The target is a Bacillota cAMP-binding domain of the kind found in CRP and protein kinase regulatory subunits: MEQFLQQLHEMELFGKIEKGQIGAMLQCLGAVAKDYAKGEFIFLEGDSLDSVGVVMSGSVQMIKEDVWGQKAILLSLEPGAVFGESFVCGGGSDSTVSFQAAQNSRILLLGFHKVLRTCSSSCIFHHRLIENMVTLLARKNVQLMDKMEVISKKSIRGRILVWLSQQVQRRGSRKFTSSMGRLELADYLCVDRSALTRELGRMQEEGLVLVNKNEFELLMEA

The starting binder has 65 residues: MSRSRRLERALRRERRRVRRLQREYSRADEGMDDDPEGAFRALQSIFFRLLDIQEELLDILRRMQ

The predicted pose of the binder on its target:
């Protein structure tokens, strides 16, 4: 219990909420932790959802299937991420996507809509919870828009330049260290890893960027 | 490409909507001590509008694939 509450206290969703208050909140929200094996579905498209999920460990993929059974991975969710909120809080809409464990995962399930709709407006830790949810949701929307901007470019170079621009704008510096290695970056950009490496090499020869391992410097002017 | 330009316009629109809500969030946060109930209702409103934006983004992303 104490380790569990400490893990939650370190999560952004429960930020600025005292650890002693988290236990009471979990009871109010009807919280349940469940383990999912790789490939198991946490939420299926078409389900009526009563809970939102929080990734405690592992990873979860947001998936959309078409009528022929073809799957598209829309987003990957890592520990600390919240999912399913758009369906629980959106006023009776069935889920339009599925959420599947990409590896063995532990998920905290919360009846969040009860708190959001019936919480006393004067309760300070419920204010903190809604503030944290707004922040996380806005960040998720920005992440979706950033990804869409990247993949909207047809060329590998175009995708790299968009990504570099986004990193520079976020950090306020033309020089930065990527948290993604080359394989992860290639996956994010939806390009072949070898092609990414070759294109970065060409861009460096042309004086557009400096690359050293995961360190980047954008040299290209507007 | 016409499709690419349409997508870029849609993304600019959605980014403006999120930025507007972030400014509204800052105002609600600043007013918390003076009017906590009003601030909470503003935050609820912002949350639901962000959900609407997310639904639109997921629909766009689905069509891109």
């Amino acid at each position: 219990m104490e380790q569990f509450l400490q893990q939650l206290h370190e999560m952004e969703l429960f930020g600025k909420i005292e650890k002693g208050q988290i236990g009471a909140m979990l009871q109010c929200l009807g919280a349940v932790a469940k383990d999912y094996a790789k490939g198991e579905f946490i939420f299926l498209e078409g389900d009526s959802l009563d809970s939102v999920g929080v990734v405690m460990s592992g990873s979860v993929q947001m998936i959309k299937e078409d009528v022929w059974g073809q799957k598209a991975i829309l987003l990957s969710l890592e520990p600390g991420a919240v999912f399913g909120e758009s369906f629980v809080c959106g006023g009776g809409s069935d889920s339009t996507v599925s959420f599947q464990a990409a590896q063995n995962s532990r998920i905290l399930l919360l009846g969040f809509h009860k708190v959001l709709r019936t919480c006393s407006s004067s309760c300070i830790f419920h204010h903190r919870l809604i503030e944290n949810m707004v922040t996380l949701l806005a960040r998720k929307n920005v992440q979706l828009m950033d990804k869409m901007e990247v993949i909207s470019k047809k060329s590998i170079r175009g995708r790299i330049l968009v990504w570099l621009s986004q990193q520079v704008q976020r950090r306020g510096s033309r020089k930065f260290t990527s948290s993604m290695g080359r394989l992860e970056l290639a996956d994010y950009l939806c390009v072949d890893r070898s092609a990414l490496t070759r294109e970065l090499g060409r861009m460096q020869e042309e004086g557009l960027v400096l690359v050293n391992k995961n360190e980047f410097e954008l040299l290209m002017e507007a | 490409m016409s499709r690419s330009r349409r997508l870029e316009r849609a993304l600019r629109r959605e980014r403006r909507r999120v930025r507007r809500l972030q400014r509204e969030y800052s105002r609600a946060d600043e007013g918390m001590d003076d009017d906590p109930e009003g601030a909470f209702r503003a935050l609820q409103s912002i949350f639901f509008r962000l959900l609407d934006i997310q639904e639109e983004l997921l629909d766009i992303l689905r069509r891109m694939q």

The binder's two helices lie along a helical stretch of the target, from His127 to Ser152, whose greasy residues include Val134, Leu137, Met145 and Met148. The second helix also reaches target Ser86, Leu116 and the strand residues Met62 and Leu74. All structures and outcomes here are computed predictions, not laboratory measurements.

## Mutant 1

Binder Glu14 grazes target Met145, Tyr25 rests on Glu131 and Val134, Pro36's backbone hydrogen-bonds to His127, and Leu61 touches Leu74 and Met148. Is this a worse binder after Glu14Ala, Tyr25Asp, Pro36Thr and Leu61Phe?

Yes, it is predicted to bind far worse. The binder docks differently, with Phe61 at the opposite end of the site and Asp25 lacking any steady partner. Losing several anchors together may be responsible.

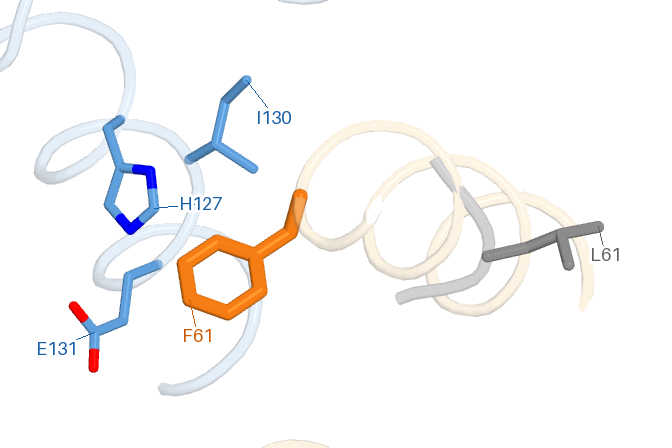
Leu61Phe near target His127, Ile130 and Glu131, with the old binder overlaid on the new pose (old side chain gray, new orange, target blue). The close-ups each come from a single predicted structure, whose polar contacts are dashed; the text goes by what most predictions agree on, which may be fewer bonds.

## Mutant 2

Binder Asp29 sits near like-charged target Glu131, Glu37 has no steady partner, Phe48 touches Cys89 and Leu116, and Leu50 covers Val134, Leu137 and Ala138. Could Asp29Asn, Glu37Ile, Phe48Pro and Leu50Phe tighten the hold?

No, the predicted hold is far looser. Asn29 hydrogen-bonds to target Glu131 and Phe50 keeps leucine's partners, but Pro48 loses its contacts. A mid-helix proline, unable to donate a backbone hydrogen bond, is the likeliest culprit.

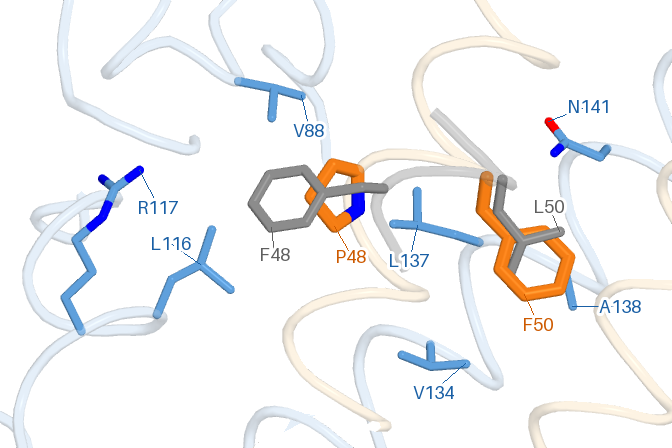
Leu50Phe and Phe48Pro with target Leu116, Val134, Leu137 and Ala138.

## Mutant 3

Binder Leu11 lies against target Met145, Met148 and Glu149. Would you expect Leu11Ala, Tyr25Phe and Leu61Ile to loosen the hold?

Yes, it loosens in the prediction. Phe25 keeps its partners, Ile61 trades target Leu74 for Leu144, and Ala11 retains only Met148. Alanine is probably too short to cover this patch.

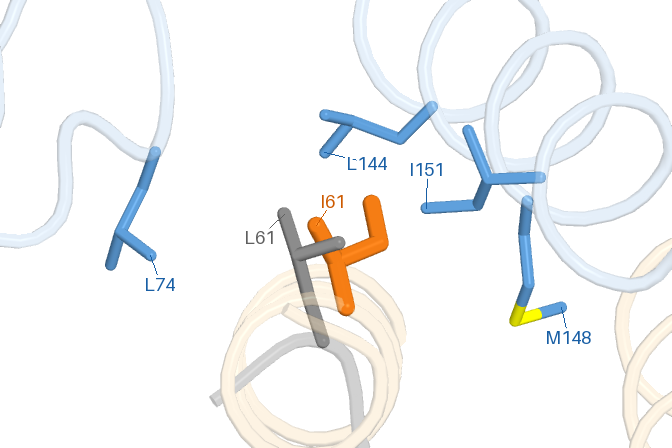
Leu61Ile with target Leu74, Leu144 and Met148.

## Mutant 4

Binder Glu8 forms a salt bridge with target Lys153, and Phe40 touches His126, His127 and Ile130. Do Glu8Leu, Phe40Tyr and Leu61Pro make a worse binder?

Yes, predicted binding is worse. The pose shifts: Leu8 meets target Met145, Tyr40 hydrogen-bonds to Val115's backbone, and Pro61 only brushes Lys64 and Leu74. Proline may disturb the helix end that covered target Met148.

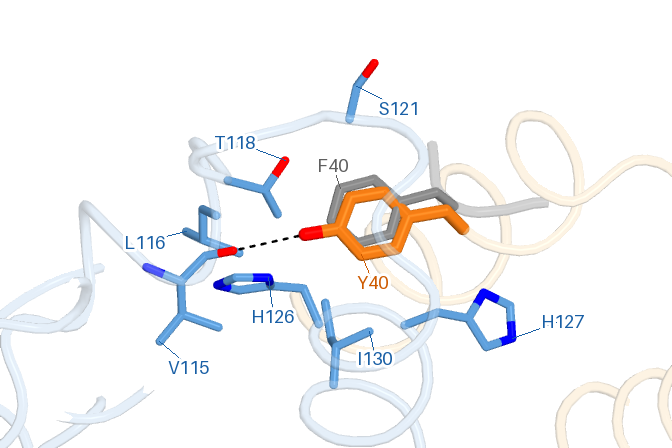
Phe40Tyr with target Val115, His127 and Ile130.

## Mutant 5

Binder Leu43 leans on target Ile130, and Leu61 on Leu74 and Met148. Could Leu43Thr and Leu61Ile give a tighter hold?

No, the modelled hold stays similar. Both positions keep their partners, with Thr43 adding target Glu131 and Ile61 adding Leu144. Binder Pro36 loses its hydrogen bond, so small gains and losses may cancel.

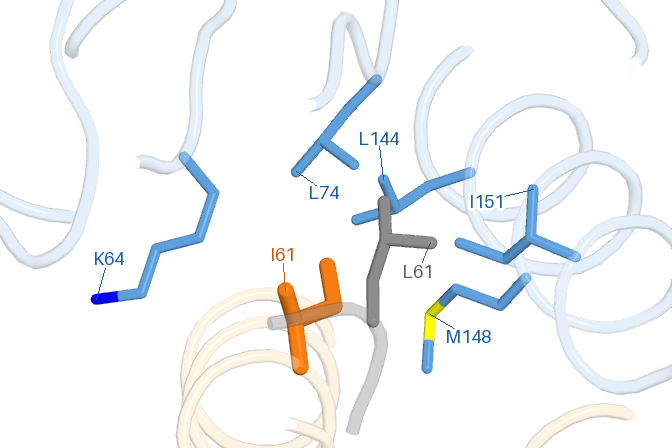
Leu61Ile with target Leu74, Leu144 and Met148.

## Mutant 6

Binder Gln54 hydrogen-bonds to target Ser86 and touches Leu137. Would you expect Glu14Ser, Leu43Met and Gln54Ala to loosen the hold?

No, the predicted hold is essentially unchanged. Ser14 settles on target Met145, Met43 moves to Glu131, and Ala54 makes only a backbone hydrogen bond to Asn141. Glutamine's bond to Ser86 appears dispensable here.

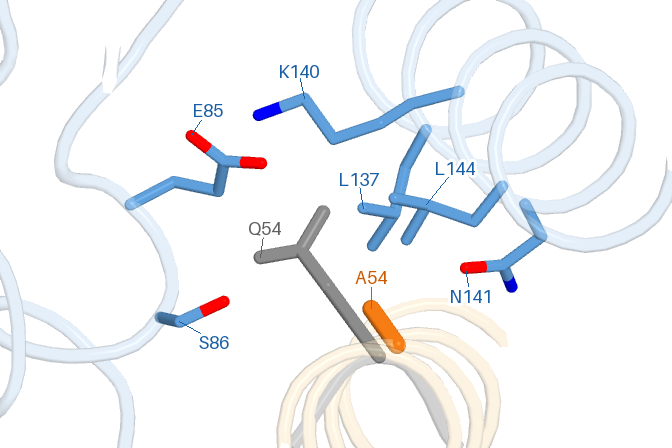
Gln54Ala with target Ser86, Leu137 and Asn141.

## Mutant 7

On the binder's first helix, Leu7 touches target Ser152, Glu8 pairs with Lys153, and Val18 meets Met145. Do Leu7Ile, Glu8Gln, Val18Leu and Gln54Glu make a worse binder?

No, it is predicted to bind better, and becomes the working design. Ile7 stays on target Ser152, Gln8 gives up the salt bridge, and Leu18 reaches Ala138. Glu54 keeps the bond to target Ser86 and pairs with Lys140, despite nearby Glu85. That new charge pair may help, though it is not tested alone.

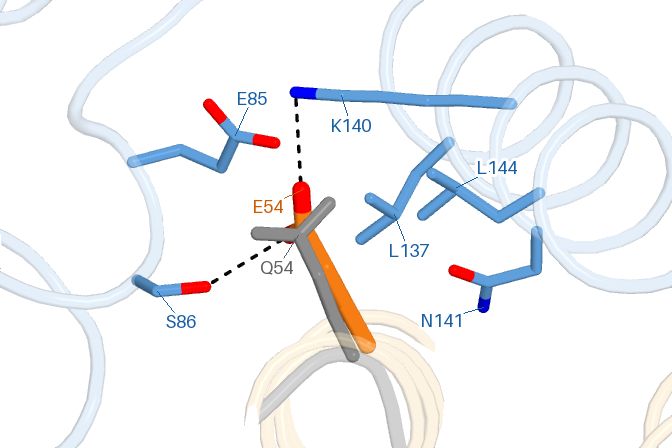
Gln54Glu with target Glu85, Ser86 and Lys140.

## Mutant 8

Binder Leu61 still touches target Leu74 and Met148, while Met64 covers Met148, Ile151 and Ser152. Could Leu61Ile and Met64Asn tighten the hold?

Yes, the computed hold is tighter, and both mutations join the working design. Asn64 only grazes target Ile151, while Ile61 adds Leu144, Lys147 and Ile151. Binder Arg3 and Ser4 gain hydrogen bonds to the target backbone. Leu61Ile brought no gain in earlier combinations, so its fit may depend on its surroundings, perhaps on room left by methionine.

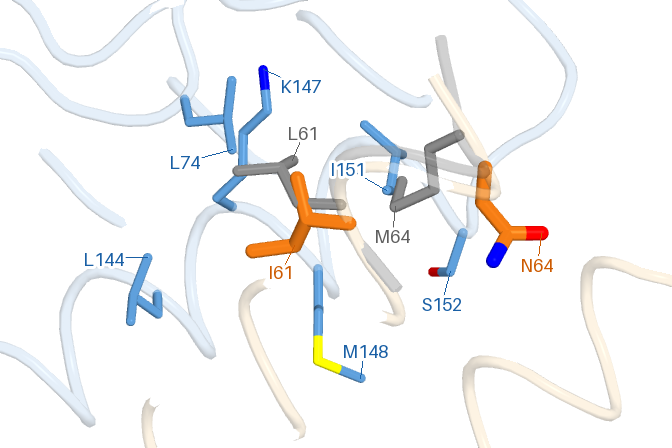
Leu61Ile and Met64Asn with target Leu74, Leu144, Lys147, Met148 and Ile151.

## Mutant 9

Binder Phe47 fills a hollow lined by target Cys89, Phe112, Leu116, Ile130, Met133 and Leu137. Phe48 touches target Leu116, Glu54 pairs with Lys140, and Ile60 meets Met148. Would you expect Phe47His, Phe48Met, Glu54Asp and Ile60Phe to loosen the hold?

Yes, the predicted hold loosens. Asp54 keeps the salt bridge and Phe60 keeps target Met148, but Met48 only skims Cys89, and His47 reaches just Phe112, Ile130 and Val134. A smaller, polar ring probably suits this greasy hollow poorly.

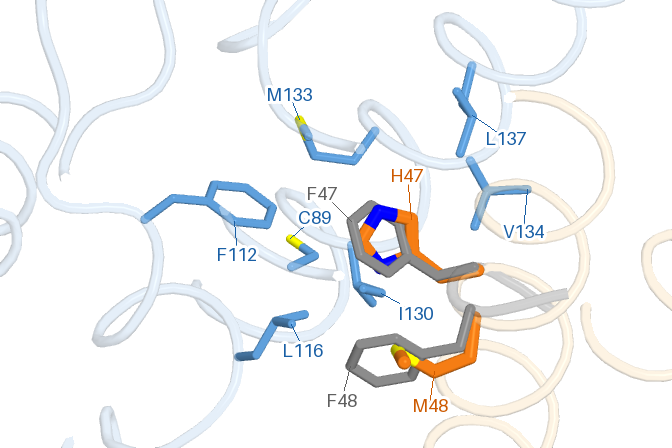
Phe47His and Phe48Met with target Cys89, Phe112, Leu116 and Ile130.

## Mutant 10

Binder Leu11 covers target Met145, Met148 and Glu149, with Phe47 in its hollow. Is the binder worse after Leu11Phe and Phe47Leu?

Yes, it is predicted to bind far worse. Phe11 keeps the same partners, although neighboring Arg15 loses its salt bridge to target Glu149. Leu47 no longer reaches target Cys89, Phe112 or Ile130. Greasiness alone seems insufficient in the hollow, but crowding by Phe11 could also contribute.

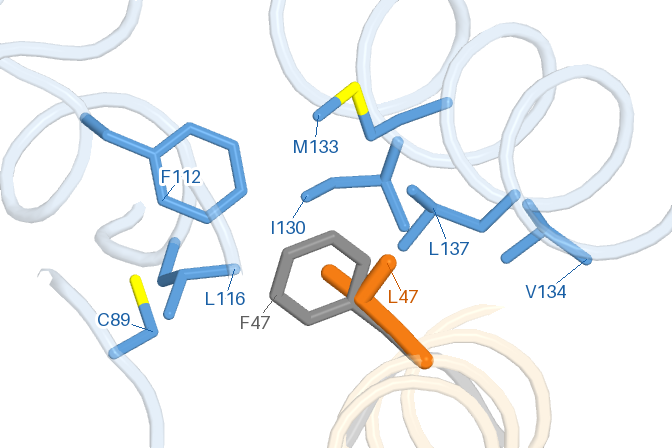
Phe47Leu with target Cys89, Phe112, Leu116, Ile130 and Leu137.

## Mutant 11

Binder Gln8 hydrogen-bonds to target Ser152, and Leu57 lies across Asn141, Leu144, Met145 and Met148. Could Gln8Ser and Leu57Gln give a tighter hold?

No, the predicted hold stays similar. Ser8 loses contact, while Gln57 keeps most of leucine's partners and hydrogen-bonds to the backbone of target Asn141. That bond may offset the lost contacts, which include binder Glu54's salt bridge.

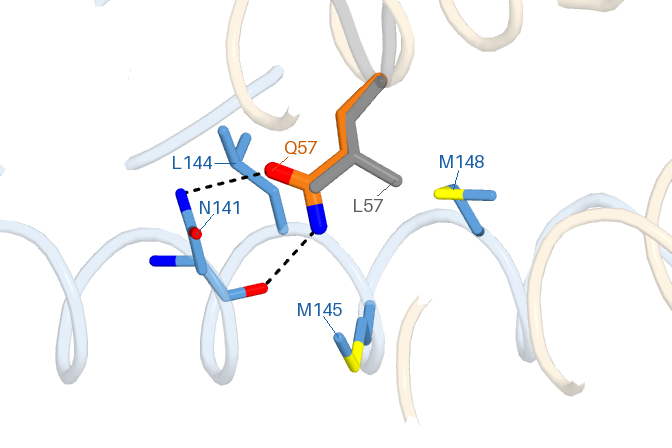
Leu57Gln with target Asn141, Leu144, Met145 and Met148.

## Mutant 12

Binder Gln44 hydrogen-bonds to the backbone of target Leu116, and Leu51 nestles among Glu85, Ser86, Cys89 and Leu137. Would you expect Gln44Leu and Leu51Tyr to loosen the hold?

Yes, it is predicted to loosen. Leu44 exchanges its hydrogen bond for contact with target Leu116 and Ile130. Tyr51 bonds to the backbone of target Gly90 but leaves Leu137. Either the lost bond or the bulkier ring could explain the decline.

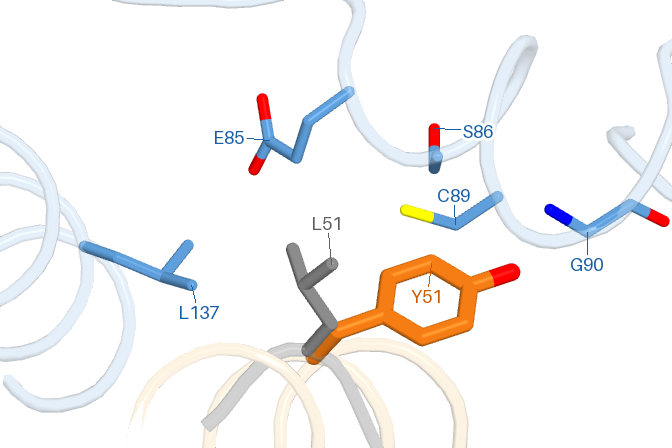
Leu51Tyr with target Glu85, Ser86, Cys89, Gly90 and Leu137.

## Mutant 13

Binder Leu50 covers target Val134, Leu137 and Ala138, while Ile53 and Leu57 both touch Asn141. Do Leu50Tyr, Ile53Thr and Leu57Lys make a worse binder?

No, predicted binding is about the same. Tyr50 keeps leucine's contacts, and Thr53 only brushes target Asn141. Lys57 hydrogen-bonds to that asparagine and retains every partner, probably because its long carbon chain can stand in for leucine.

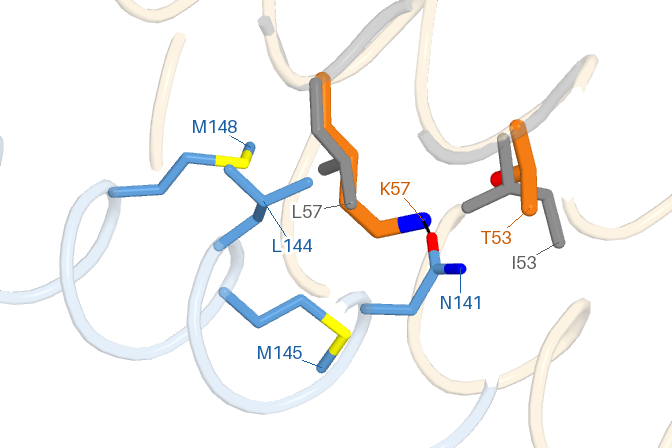
Leu57Lys and Ile53Thr with target Asn141, Leu144, Met145 and Met148.

## Mutant 14

Binder Phe40 touches target His127 and Ile130, Leu58 meets Met62 and Leu144, and the terminal Gln65 rests on Leu74 and Cys190. Could Phe40Arg, Leu58Ile and Gln65Val tighten the hold?

Yes, the modelled hold is tighter, and all three enter the working design. Arg40 keeps only target His127, Ile58 adds Phe87, and Val65 tucks among Lys64, Ala72, Ile151 and Cys190. The branched, greasy side chains plausibly fit this end of the site more snugly.

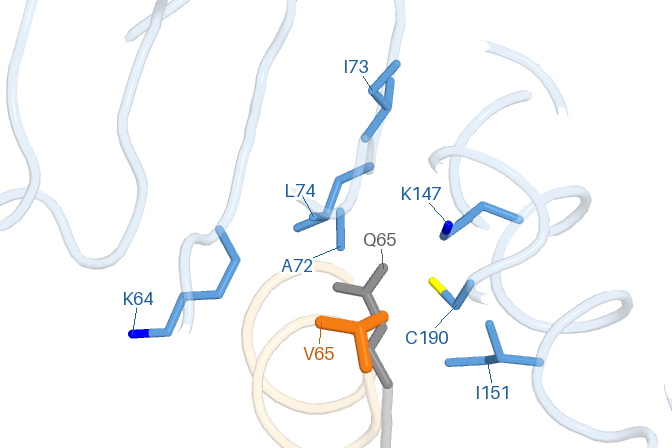
Gln65Val with target Lys64, Ala72, Ile151 and Cys190.

## Mutant 15

Binder Leu50, Glu54 and Leu57 run along the target helix from Val134 to Met145, with Glu54 paired to Lys140. Would you expect Leu50Gln, Glu54Tyr and Leu57Phe to loosen the hold?

Yes, the predicted hold is far looser. Yet Gln50 hydrogen-bonds to the backbone of target Val134, Tyr54 bonds to Lys140, and Phe57 adds Met148. These contacts do not explain the drop. Burying polar Gln50, losing the charge pair or crowding in two rings might.

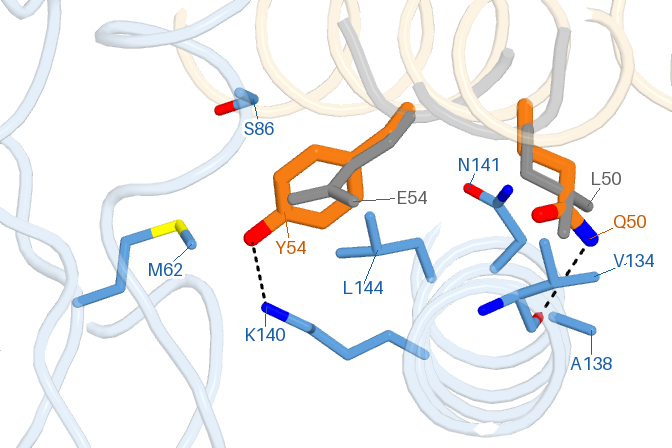
Glu54Tyr and Leu50Gln with target Ser86, Val134, Lys140 and Asn141.

## Mutant 16

Binder Gln44 grazes target Leu116 and Ile130, Leu57 touches Asn141, Leu144 and Met145, and Ile58 sits among Met62, Phe87 and Leu144. Is the binder worse after Gln44Glu, Leu57Arg and Ile58Glu?

Yes, it is predicted to bind far worse. Glu44 touches target Ile130, and Arg57 bonds to Asn141 much as lysine did. Glu58 bonds to target Ser86 but abandons Met62 and Phe87. Placing a charge in that greasy pocket is the likeliest cost.

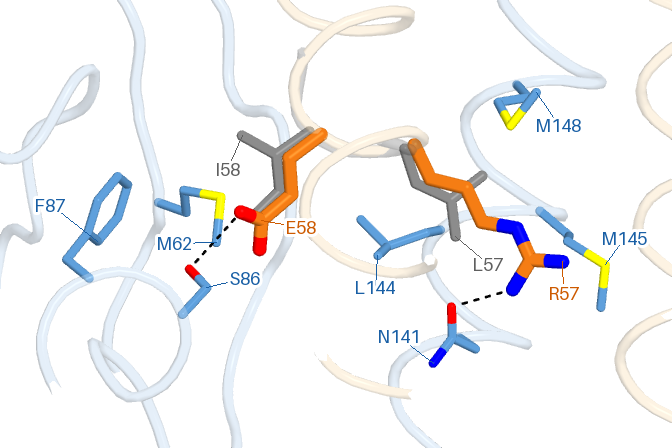
Leu57Arg and Ile58Glu with target Met62, Ser86, Phe87, Asn141 and Leu144.

## What this target wants

Mutant 14 is the best design overall, predicted to bind far better than the start. It carries Leu7Ile, Glu8Gln, Val18Leu, Phe40Arg, Gln54Glu, Leu58Ile, Leu61Ile, Met64Asn and Gln65Val: MSRSRRIQRALRRERRRLRRLQREYSRADEGMDDDPEGARRALQSIFFRLLDIEEELIDIIRRNV

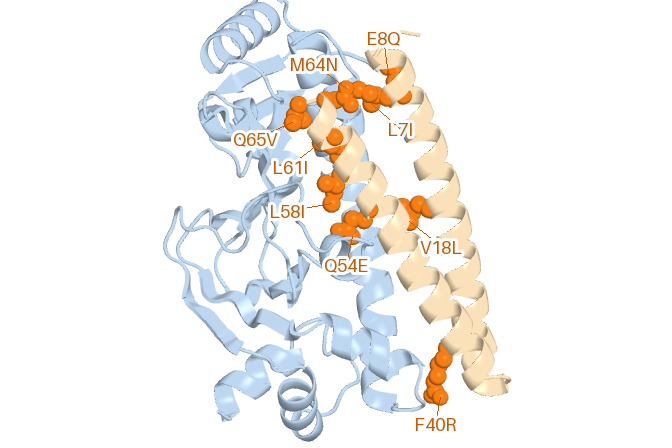
The final complex, with the target pale blue, the binder pale orange and the changed side chains as orange spheres.

Because mutations come in groups, each preference is an inference. The predictions favor a greasy stripe along the binder's second helix: phenylalanine at 47 in the target's Phe112 hollow, leucine at 51 against Leu137, isoleucines at 58 and 61 around Leu144, and valine at 65 near Ile151. On the first helix, they favor leucines at 11 and 18 over target Met148, Met145 and Ala138.

Among polar contacts, they favor binder Glu54 beside target Lys140, and the best design keeps Arg15 paired with target Glu149. Binder position 43 seems tolerant, 50 accepts leucine or tyrosine, and 57 accepts leucine, glutamine or lysine.

The predictions disfavor proline within the second helix, smaller or polar replacements at 47, alanine at 11 and a charge at 58. New hydrogen bonds seem to be poor compensation for lost greasy contact in the target's pockets.